Interviewer: What is the target, and where does the binder sit?

Designer: It is translation initiation factor IF-3 from Candidatus Dojkabacteria, possibly just one domain. The site spans strands with exposed hydrophobic side chains, an adjoining loop, and a helix bearing aromatic and positively charged residues.

Interviewer: The target sequence is: MMVVSEEGQLGVLDKETALAKAREAGLDLVLINPQADPPVAKIVSWSKFKYEQTKKRKSQKANKSEVKEMWFKPFIEDGDLQHKLEQIKEFLKKGNKVKVTVRAKGRSPRDKMQEVMNKVIEQLAEVGEPEGLNKFEGRNIATYIKPKH

The starting minibinder, 75 residues long, is: PESERRRIQRQQLAFMKRNADPFMRKLSPGQRRRFRAAIRRAEEGGDFKEANEFFEVYIEMAEDEAFEQLERLEQ

Backbone model:
């Protein structure tokens, strides 16, 4: 089976080996695509997987409002972050969907770009929810945030 | 180790090629062109960057679909 984990790719492993690696990590082996050739499995906490998927599903209801864009740097300072968050909150309160883009600069680490995105999503939780999967736009990552209500 | 990492990358490339048709049905025409180009760059030039990014997209989509099926079974 093709095996992935949160820390990296493990390649093609037999079921017994994949289970042993999950046990060593104190995690579960979750079969995410039995129809693939080979089947795909992920080494992850089952409870964490379910929680994140449930949260994602609730946020994916579409809204046809005008889309506003807001750009972030991977290492944005807190003052600039808070200013942009207030602007996003105003757009969301007016019913606009907001496209949040974290712009890559050179070799920006993916974890730093994801960290900024997660921080933005968390601080907007009262007024908006992420709408779907991150999208590739060259080296940038983007997520749509829809208004709650 | 580098030899292990290269082996895993080649396995991922072979996987993406083997599962390309069902994956591409879920993509826009523009994304399909980028996917095909990413596969060619990996095969011809050894540049796996975009192919690896598409693999991550594949995994995320597979996770969404697996969870959706679980919800249907719980009804």
């Amino acid at each position: 089976m093709m095996v992935v984990s949160e820390e990296g790719q493990l390649g093609v492993l037999d079921k017994e080996t994949a289970l042993a690696k999950a046990r060593e990590a104190g995690l579960d082996l979750v079969l995410i695509n039995p129809q693939a050739d080979p089947p795909v499995a992920k080494i992850v906490s089952w409870s964490k997987f379910k929680y994140e998927q449930t949260k994602k599903r609730k946020s994916q209801k579409a809204n046809k409002s005008e889309v506003k864009e807001m750009w972030f740097k991977p290492f944005i300072e807190d003052g600039d972050l808070q200013h942009k968050l207030e602007q996003i909150k105003e757009f969301l309160k007016k019913g606009n969907k907001v496209k949040v883009t974290v712009r890559a600069k050179g070799r920006s680490p993916r974890d730093k770009m994801q960290e900024v995105m997660n921080k933005v999503i968390e601080q907007l939780a009262e007024v908006g929810e992420p709408e779907g999967l991150n999208k590739f736009e060259g080296r940038n990552i983007a997520t749509y945030i829809k208004p709650k209500h | 180790p580098e030899s292990e990492r290269r082996r895993i990358q080649r396995q991922q490339l072979a996987f993406m090629k083997r599962n390309a048709d069902p994956f591409m049905r879920k993509l826009s025409p523009g994304q399909r062109r980028r996917f095909r180009a990413a596969i060619r760059r990996a095969e011809e030039g050894g540049d796996f960057k975009e192919a690896n990014e598409f693999f991550e997209v594949y995994i995320e989509m597979a996770e969404d679909e697996a969870f959706e099926q679980l919800e249907r079974l719980e009804q």

How do they fit together?

Designer: Binder helix 1 lies against the target's strands and loop, while helix 3 runs from the strands to the target's helix. All structures and effects here are computed rather than measured, with each outcome drawn from comparing predicted interfaces. Each design mutates the running best, initially the starting sequence.

Interviewer: What do Phe55Lys and Phe67Ala do to the binder?

Designer: Predicted affinity falls steeply, and no reliable binding arrangement emerges. Both positions lie in helix 3, where Phe55 rests on target Met2, Val4 and Gln9, and Phe67 on target Lys50, Gln53 and Arg57. Those long polar side chains have carbon stems that a ring can cover. Removing both rings probably costs too much packing, though their shares cannot be separated.

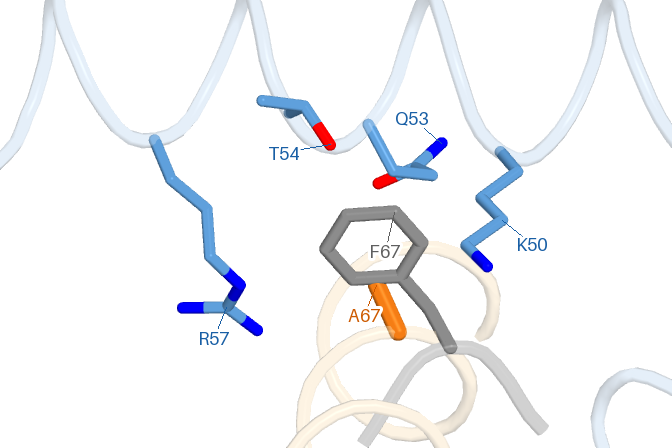
Phe67Ala is shown with the old side chain gray, the new one orange, and target Lys50, Gln53, Thr54 and Arg57 blue. Throughout, dashed lines are the polar contacts of just the one model drawn; the text counts only contacts that most of the models share.

Interviewer: How about Lys49Glu with Ile59Leu, also in helix 3?

Designer: The pair is predicted to be tolerated, without gain, so the running best stays. Binder position 49 has no stable contact either way. Ile59 touches target Val4 and Ile32, whereas leucine, branched differently, keeps only Val4. The binder shifts, and its Ala62 also leaves Ile32.

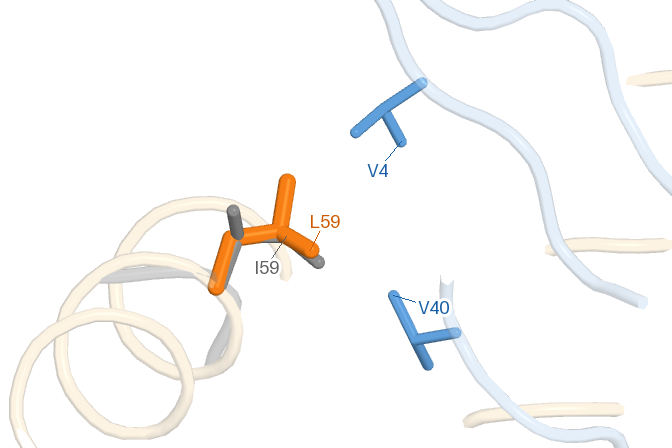
Ile59Leu is shown beside target Val4 and Val40.

Interviewer: And Asn19Tyr with Phe67Leu?

Designer: This design is predicted to be severely damaging, leaving the binder's placement uncertain. Asn19, in helix 1, touches target Ala36 and hydrogen-bonds to the backbone of Asp37. Tyrosine may be too bulky for that loop, and leucine offers the target helix less surface than phenylalanine. Either could be responsible.

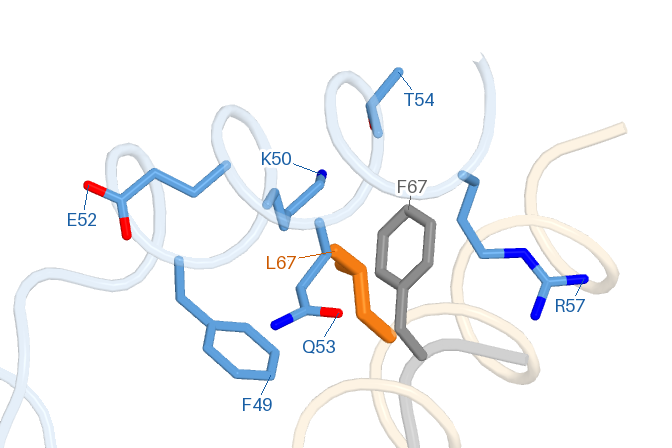
Phe67Leu appears with target residues including Phe49, Lys50, Gln53 and Arg57.

Interviewer: What happens with Arg18His and Glu63Leu?

Designer: They are expected to reduce affinity. The binder shifts, with His18 in helix 1 keeping arginine's contact with target Asp37 and adding a hydrogen bond. In helix 3, Leu63 touches target Ile32 and Phe49 as glutamate does, but merely rests against Lys42, where glutamate forms a salt bridge. That lost charge pairing is a plausible cause.

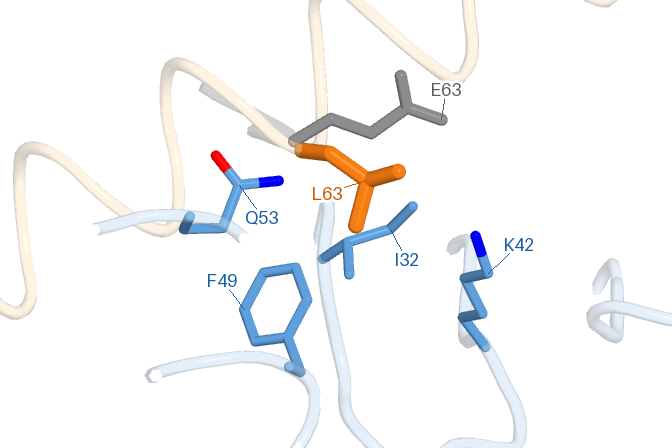
Glu63Leu is shown among target Ile32, Lys42, Phe49 and Gln53.

Interviewer: What about Gln12Tyr and Leu70Glu?

Designer: Predicted affinity falls. Tyr12, in helix 1, retains glutamine's contacts with target Met2 and Gln9 and adds a hydrogen bond to the Val3 backbone. In helix 3, Glu70 still meets target Trp46, but a carboxylate probably suits that ring less than leucine does. Binder Glu71 also loses its salt bridge to target Arg57, which gains a hydrogen bond to the backbone of binder Asp64.

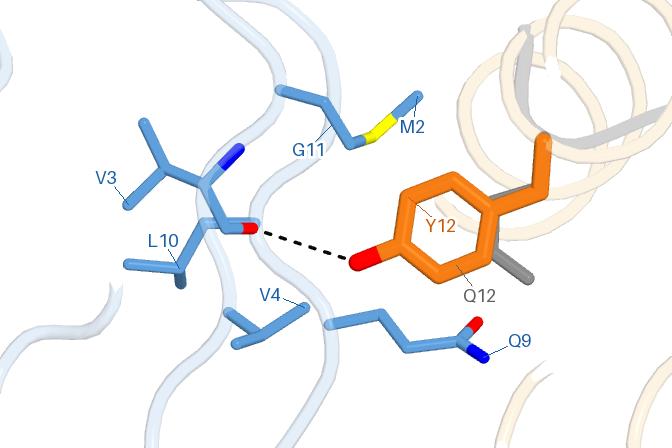
Gln12Tyr appears with target residues including Met2, Val3 and Gln9.

Interviewer: And Gln12Glu with Ala62Pro?

Designer: They are predicted to diminish binding greatly, and no dependable complex results. Glutamate brings a charge next to target Met2. Proline replaces an alanine that nestles against target Ile32 and, lacking a backbone amide hydrogen, may distort helix 3.

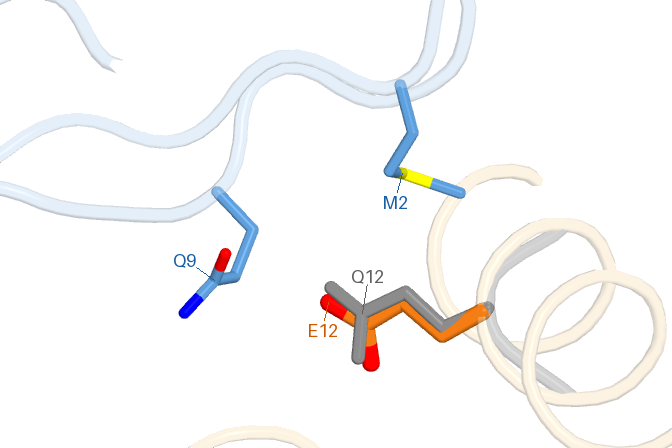
Gln12Glu is shown beside target Met2 and Gln9.

Interviewer: How do Asp64Ala and Arg72Glu fare in helix 3?

Designer: Predicted affinity is essentially unchanged, and neither is kept. Ala64 gives up aspartate's salt bridge to target Lys56 and only grazes Gln53. Binder Glu63 picks up Lys56, which may compensate. Position 72 makes no lasting contact with either charge.

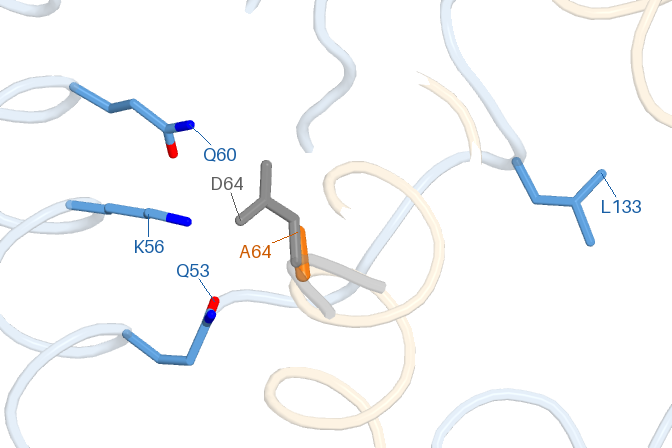
Asp64Ala appears with target residues including Gln53, Lys56 and Gln60.

Interviewer: What about Gln11Met and Phe15Ser in helix 1?

Designer: This design is expected to reduce affinity sharply, with no trustworthy placement. Gln11 touches target Val12 and hydrogen-bonds to its backbone, a bond methionine is poorly suited to make. Phe15 sits among target Met2, Ala36, Asp37, Pro38 and Val40, and serine would probably leave that largely hydrophobic patch uncovered.

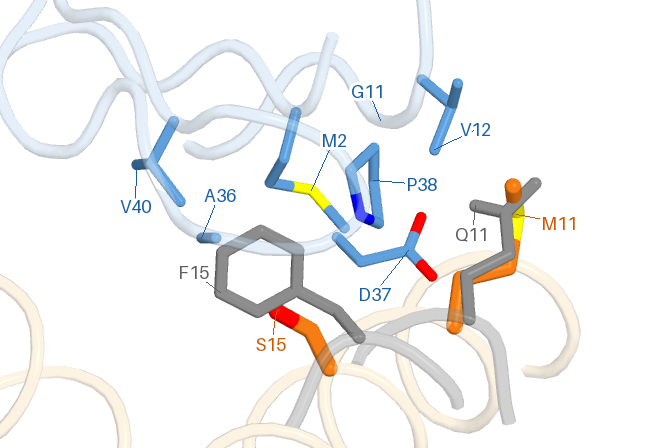
Phe15Ser and Gln11Met are shown with target residues including Met2, Val12, Pro38 and Val40.

Interviewer: And Glu60Phe with Phe67Ser?

Designer: Predicted affinity holds about level, so the start remains the running best. Binder position 60 has no steady partner before or after, and Ser67 only brushes target Arg57. The binder shifts: its Leu70 reaches target Phe49 and Gln53, its Ala62 leaves target Ile32, and its Glu71 trades the Arg57 salt bridge for a backbone hydrogen bond with target Leu31. This rearrangement may offset the missing ring.

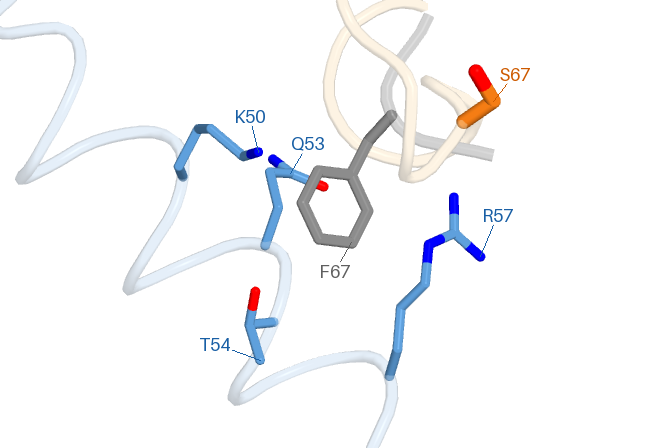
Phe67Ser appears beside target Lys50, Gln53, Thr54 and Arg57.

Interviewer: What do Gln12Ser and Leu70His do?

Designer: Predicted affinity rises, and both mutations enter the running best. Ser12 replaces glutamine's packing against target Met2 and Gln9 with a hydrogen bond to Gln9. His70 keeps leucine's contact with target Trp46. A small hydroxyl group may fit the strand well, and a flat ring may suit tryptophan, but neither mutation can be credited alone.

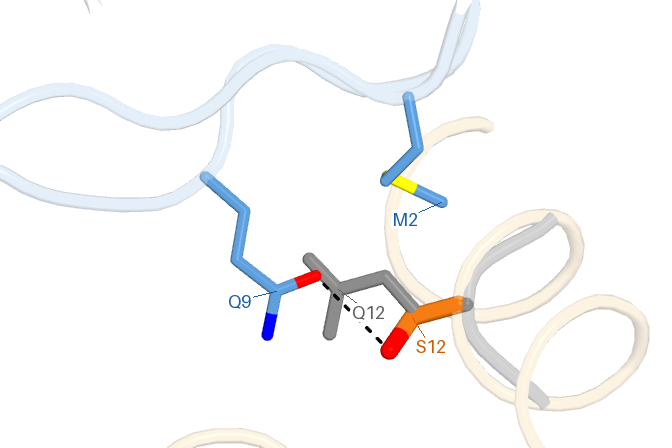
Gln12Ser is shown with target Met2 and Gln9.

Interviewer: From there, what about Ile8Gln and Pro29Lys?

Designer: They are predicted to diminish binding. In helix 1, Ile8 lies along target Gln9, Leu10 and Gly11. Glutamine bonds to the Gln9 backbone but loses Gly11, and binder Ser12 loses its own bond to Gln9, so the new bond seems a poor exchange. Position 29, in helix 2, has no stable contact either way.

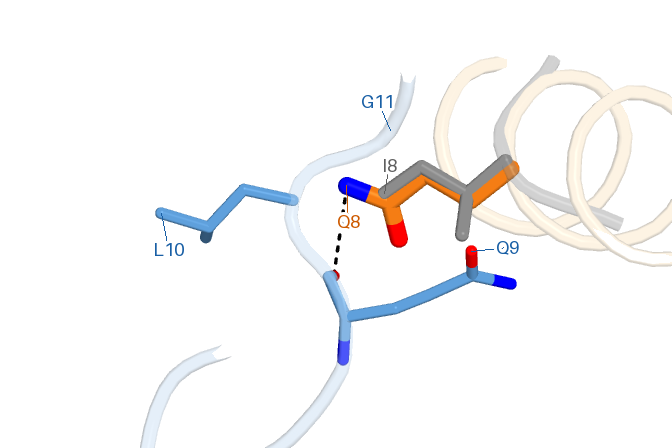
Ile8Gln appears alongside target Gln9, Leu10 and Gly11.

Interviewer: And Arg7Lys with Phe67Met?

Designer: That pair is predicted to be damaging. Arg7, in helix 1, lightly touches target Leu10, Gly11 and Val12, while lysine makes no consistent contact. Met67 keeps target Phe49, Lys50 and Gln53 but misses Thr54 and Arg57, which Phe67 reaches in the running best. A flexible chain may cover this helix less well than a broad ring.

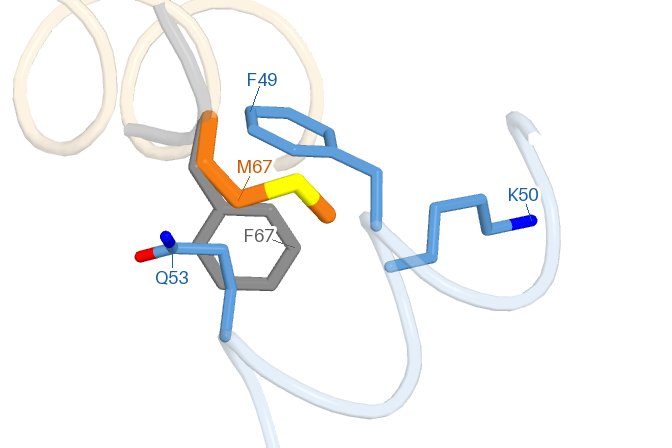
Phe67Met is shown with target Phe49, Lys50 and Gln53.

Interviewer: What follows from Asn19Lys and Phe67Gly?

Designer: Predicted affinity falls a long way, and the binder cannot be placed reliably. Lysine may fail to reproduce asparagine's hydrogen bond to the target Asp37 backbone. Glycine removes the side chain lying on the target helix and could also loosen binder helix 3.

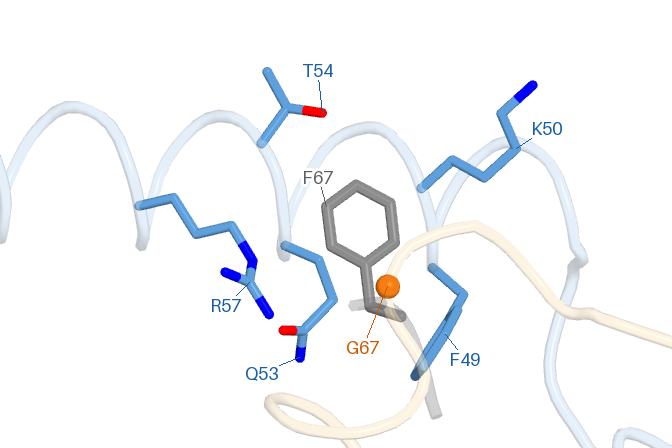
Phe67Gly appears with target Phe49, Lys50, Gln53, Thr54 and Arg57.

Interviewer: How about Ser12Arg and Phe15Tyr?

Designer: They are expected to reduce affinity drastically, leaving no convincing complex. Arginine puts bulk and charge where serine bonds to target Gln9. Tyrosine adds only a hydroxyl, but the patch around target Met2, Pro38 and Val40 may lack room or a partner for it. Either mutation could account for the loss.

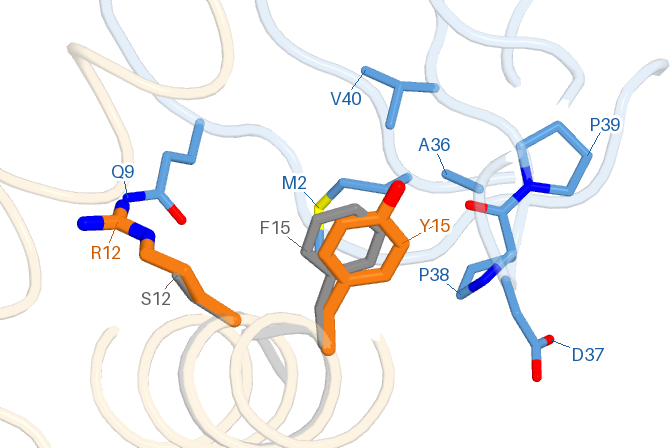
Phe15Tyr and Ser12Arg are shown with target residues including Met2, Gln9, Pro38 and Val40.

Interviewer: And Gln11Glu with Gln69Arg?

Designer: This design is predicted to boost binding and becomes the running best. Glu11 preserves glutamine's packing and backbone hydrogen bond with target Val12. In helix 3, Gln69 has no regular partner, whereas the longer arginine hydrogen-bonds to the target Ile32 backbone. That added link may explain the gain, even as binder Phe67 loses target Thr54, although Glu11 could contribute.

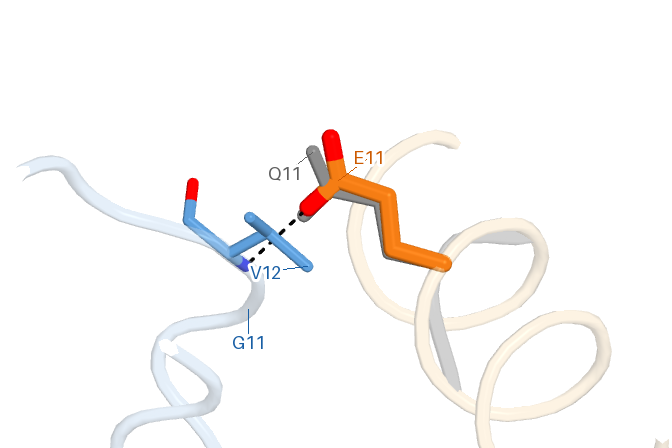
Gln11Glu appears beside target Gly11 and Val12.

Interviewer: What about Gly30Arg and Asp64Lys?

Designer: They are predicted to be advantageous, and both carry forward. Asp64 pairs with target Lys56 and bonds through its backbone to Arg57, while Lys64 only skims Gln53 and Gln60. Binder Glu71 regains its salt bridge to Arg57, but binder Glu60 and Glu68 lose theirs to Lys56 and Arg57, respectively. These contacts do not explain the gain. Position 30 has no steady contact either way, though replacing glycine might stabilize helix 2.

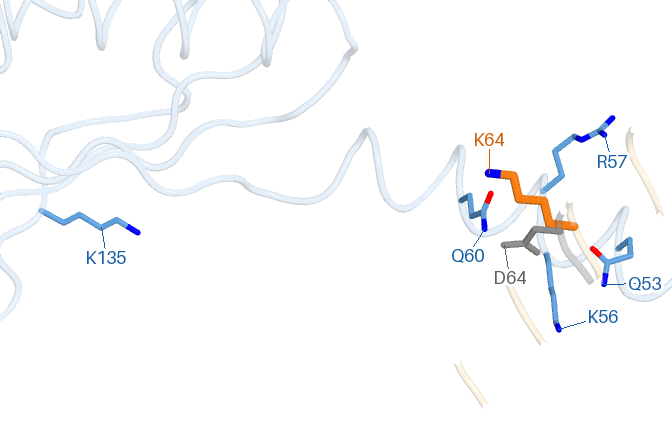
Asp64Lys is shown with target residues including Gln53, Lys56, Arg57 and Gln60.

Interviewer: And Ile59Leu together with Glu63Leu?

Designer: Predicted affinity falls sharply, so neither is kept. Leu59 again holds target Val4 but loses Ile32. Leu63 retains target Ile32 and Phe49 but forfeits salt bridges to Lys42 and Lys56. Since Ile59Leu is predicted to be tolerated in an earlier design, the missing charge is the likelier cause, though the backgrounds differ.

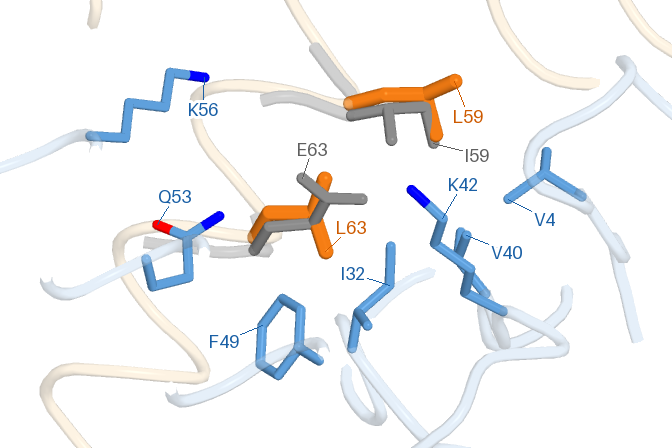
Glu63Leu and Ile59Leu appear with target residues including Val4, Ile32, Lys42 and Lys56.

Interviewer: Which design is best overall?

Designer: The one carrying Gln11Glu, Gln12Ser, Gly30Arg, Asp64Lys, Gln69Arg and Leu70His. Its predicted affinity is far above the starting design's, and its interface is confidently modelled.

Its sequence is: PESERRRIQRESLAFMKRNADPFMRKLSPRQRRRFRAAIRRAEEGGDFKEANEFFEVYIEMAEKEAFERHERLEQ

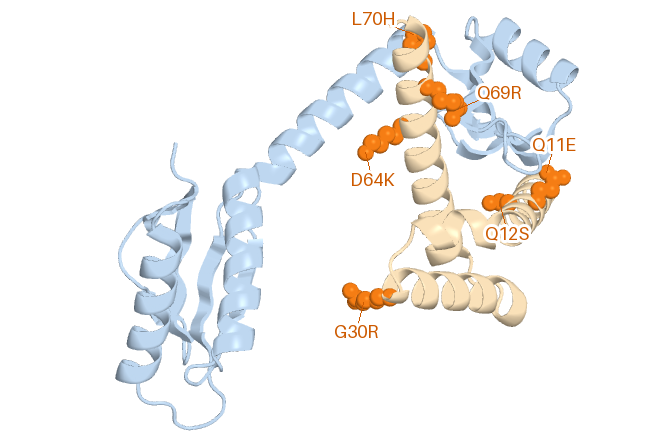
The whole final complex shows the target pale blue, the binder pale orange, and side chains that differ from the start as orange spheres.

Interviewer: So what does this target want from a binder?

Designer: On binder helix 1, the predictions favor hydrophobic Ile8 along the strand and Phe15 between target Met2 and the loop. Around them belong hydrogen-bonding side chains: a small serine at 12 for target Gln9, and Glu11 and Asn19 for the target backbone.

On helix 3, they favor Phe55, Ile59 and Ala62 over the hydrophobic strands, Glu63 between target Lys42 and Lys56, Arg69 reaching the target Ile32 backbone, and His70 against target Trp46. Phenylalanine is the preferred residue at 67, although one shifted design tolerates serine, while position 64 needs no acid.

They argue against leucine at 63, glutamate at 70, bulk or charge at 12, proline within helix 3, and replacing Phe15. Because the mutations all come in pairs, each single-position preference remains an inference.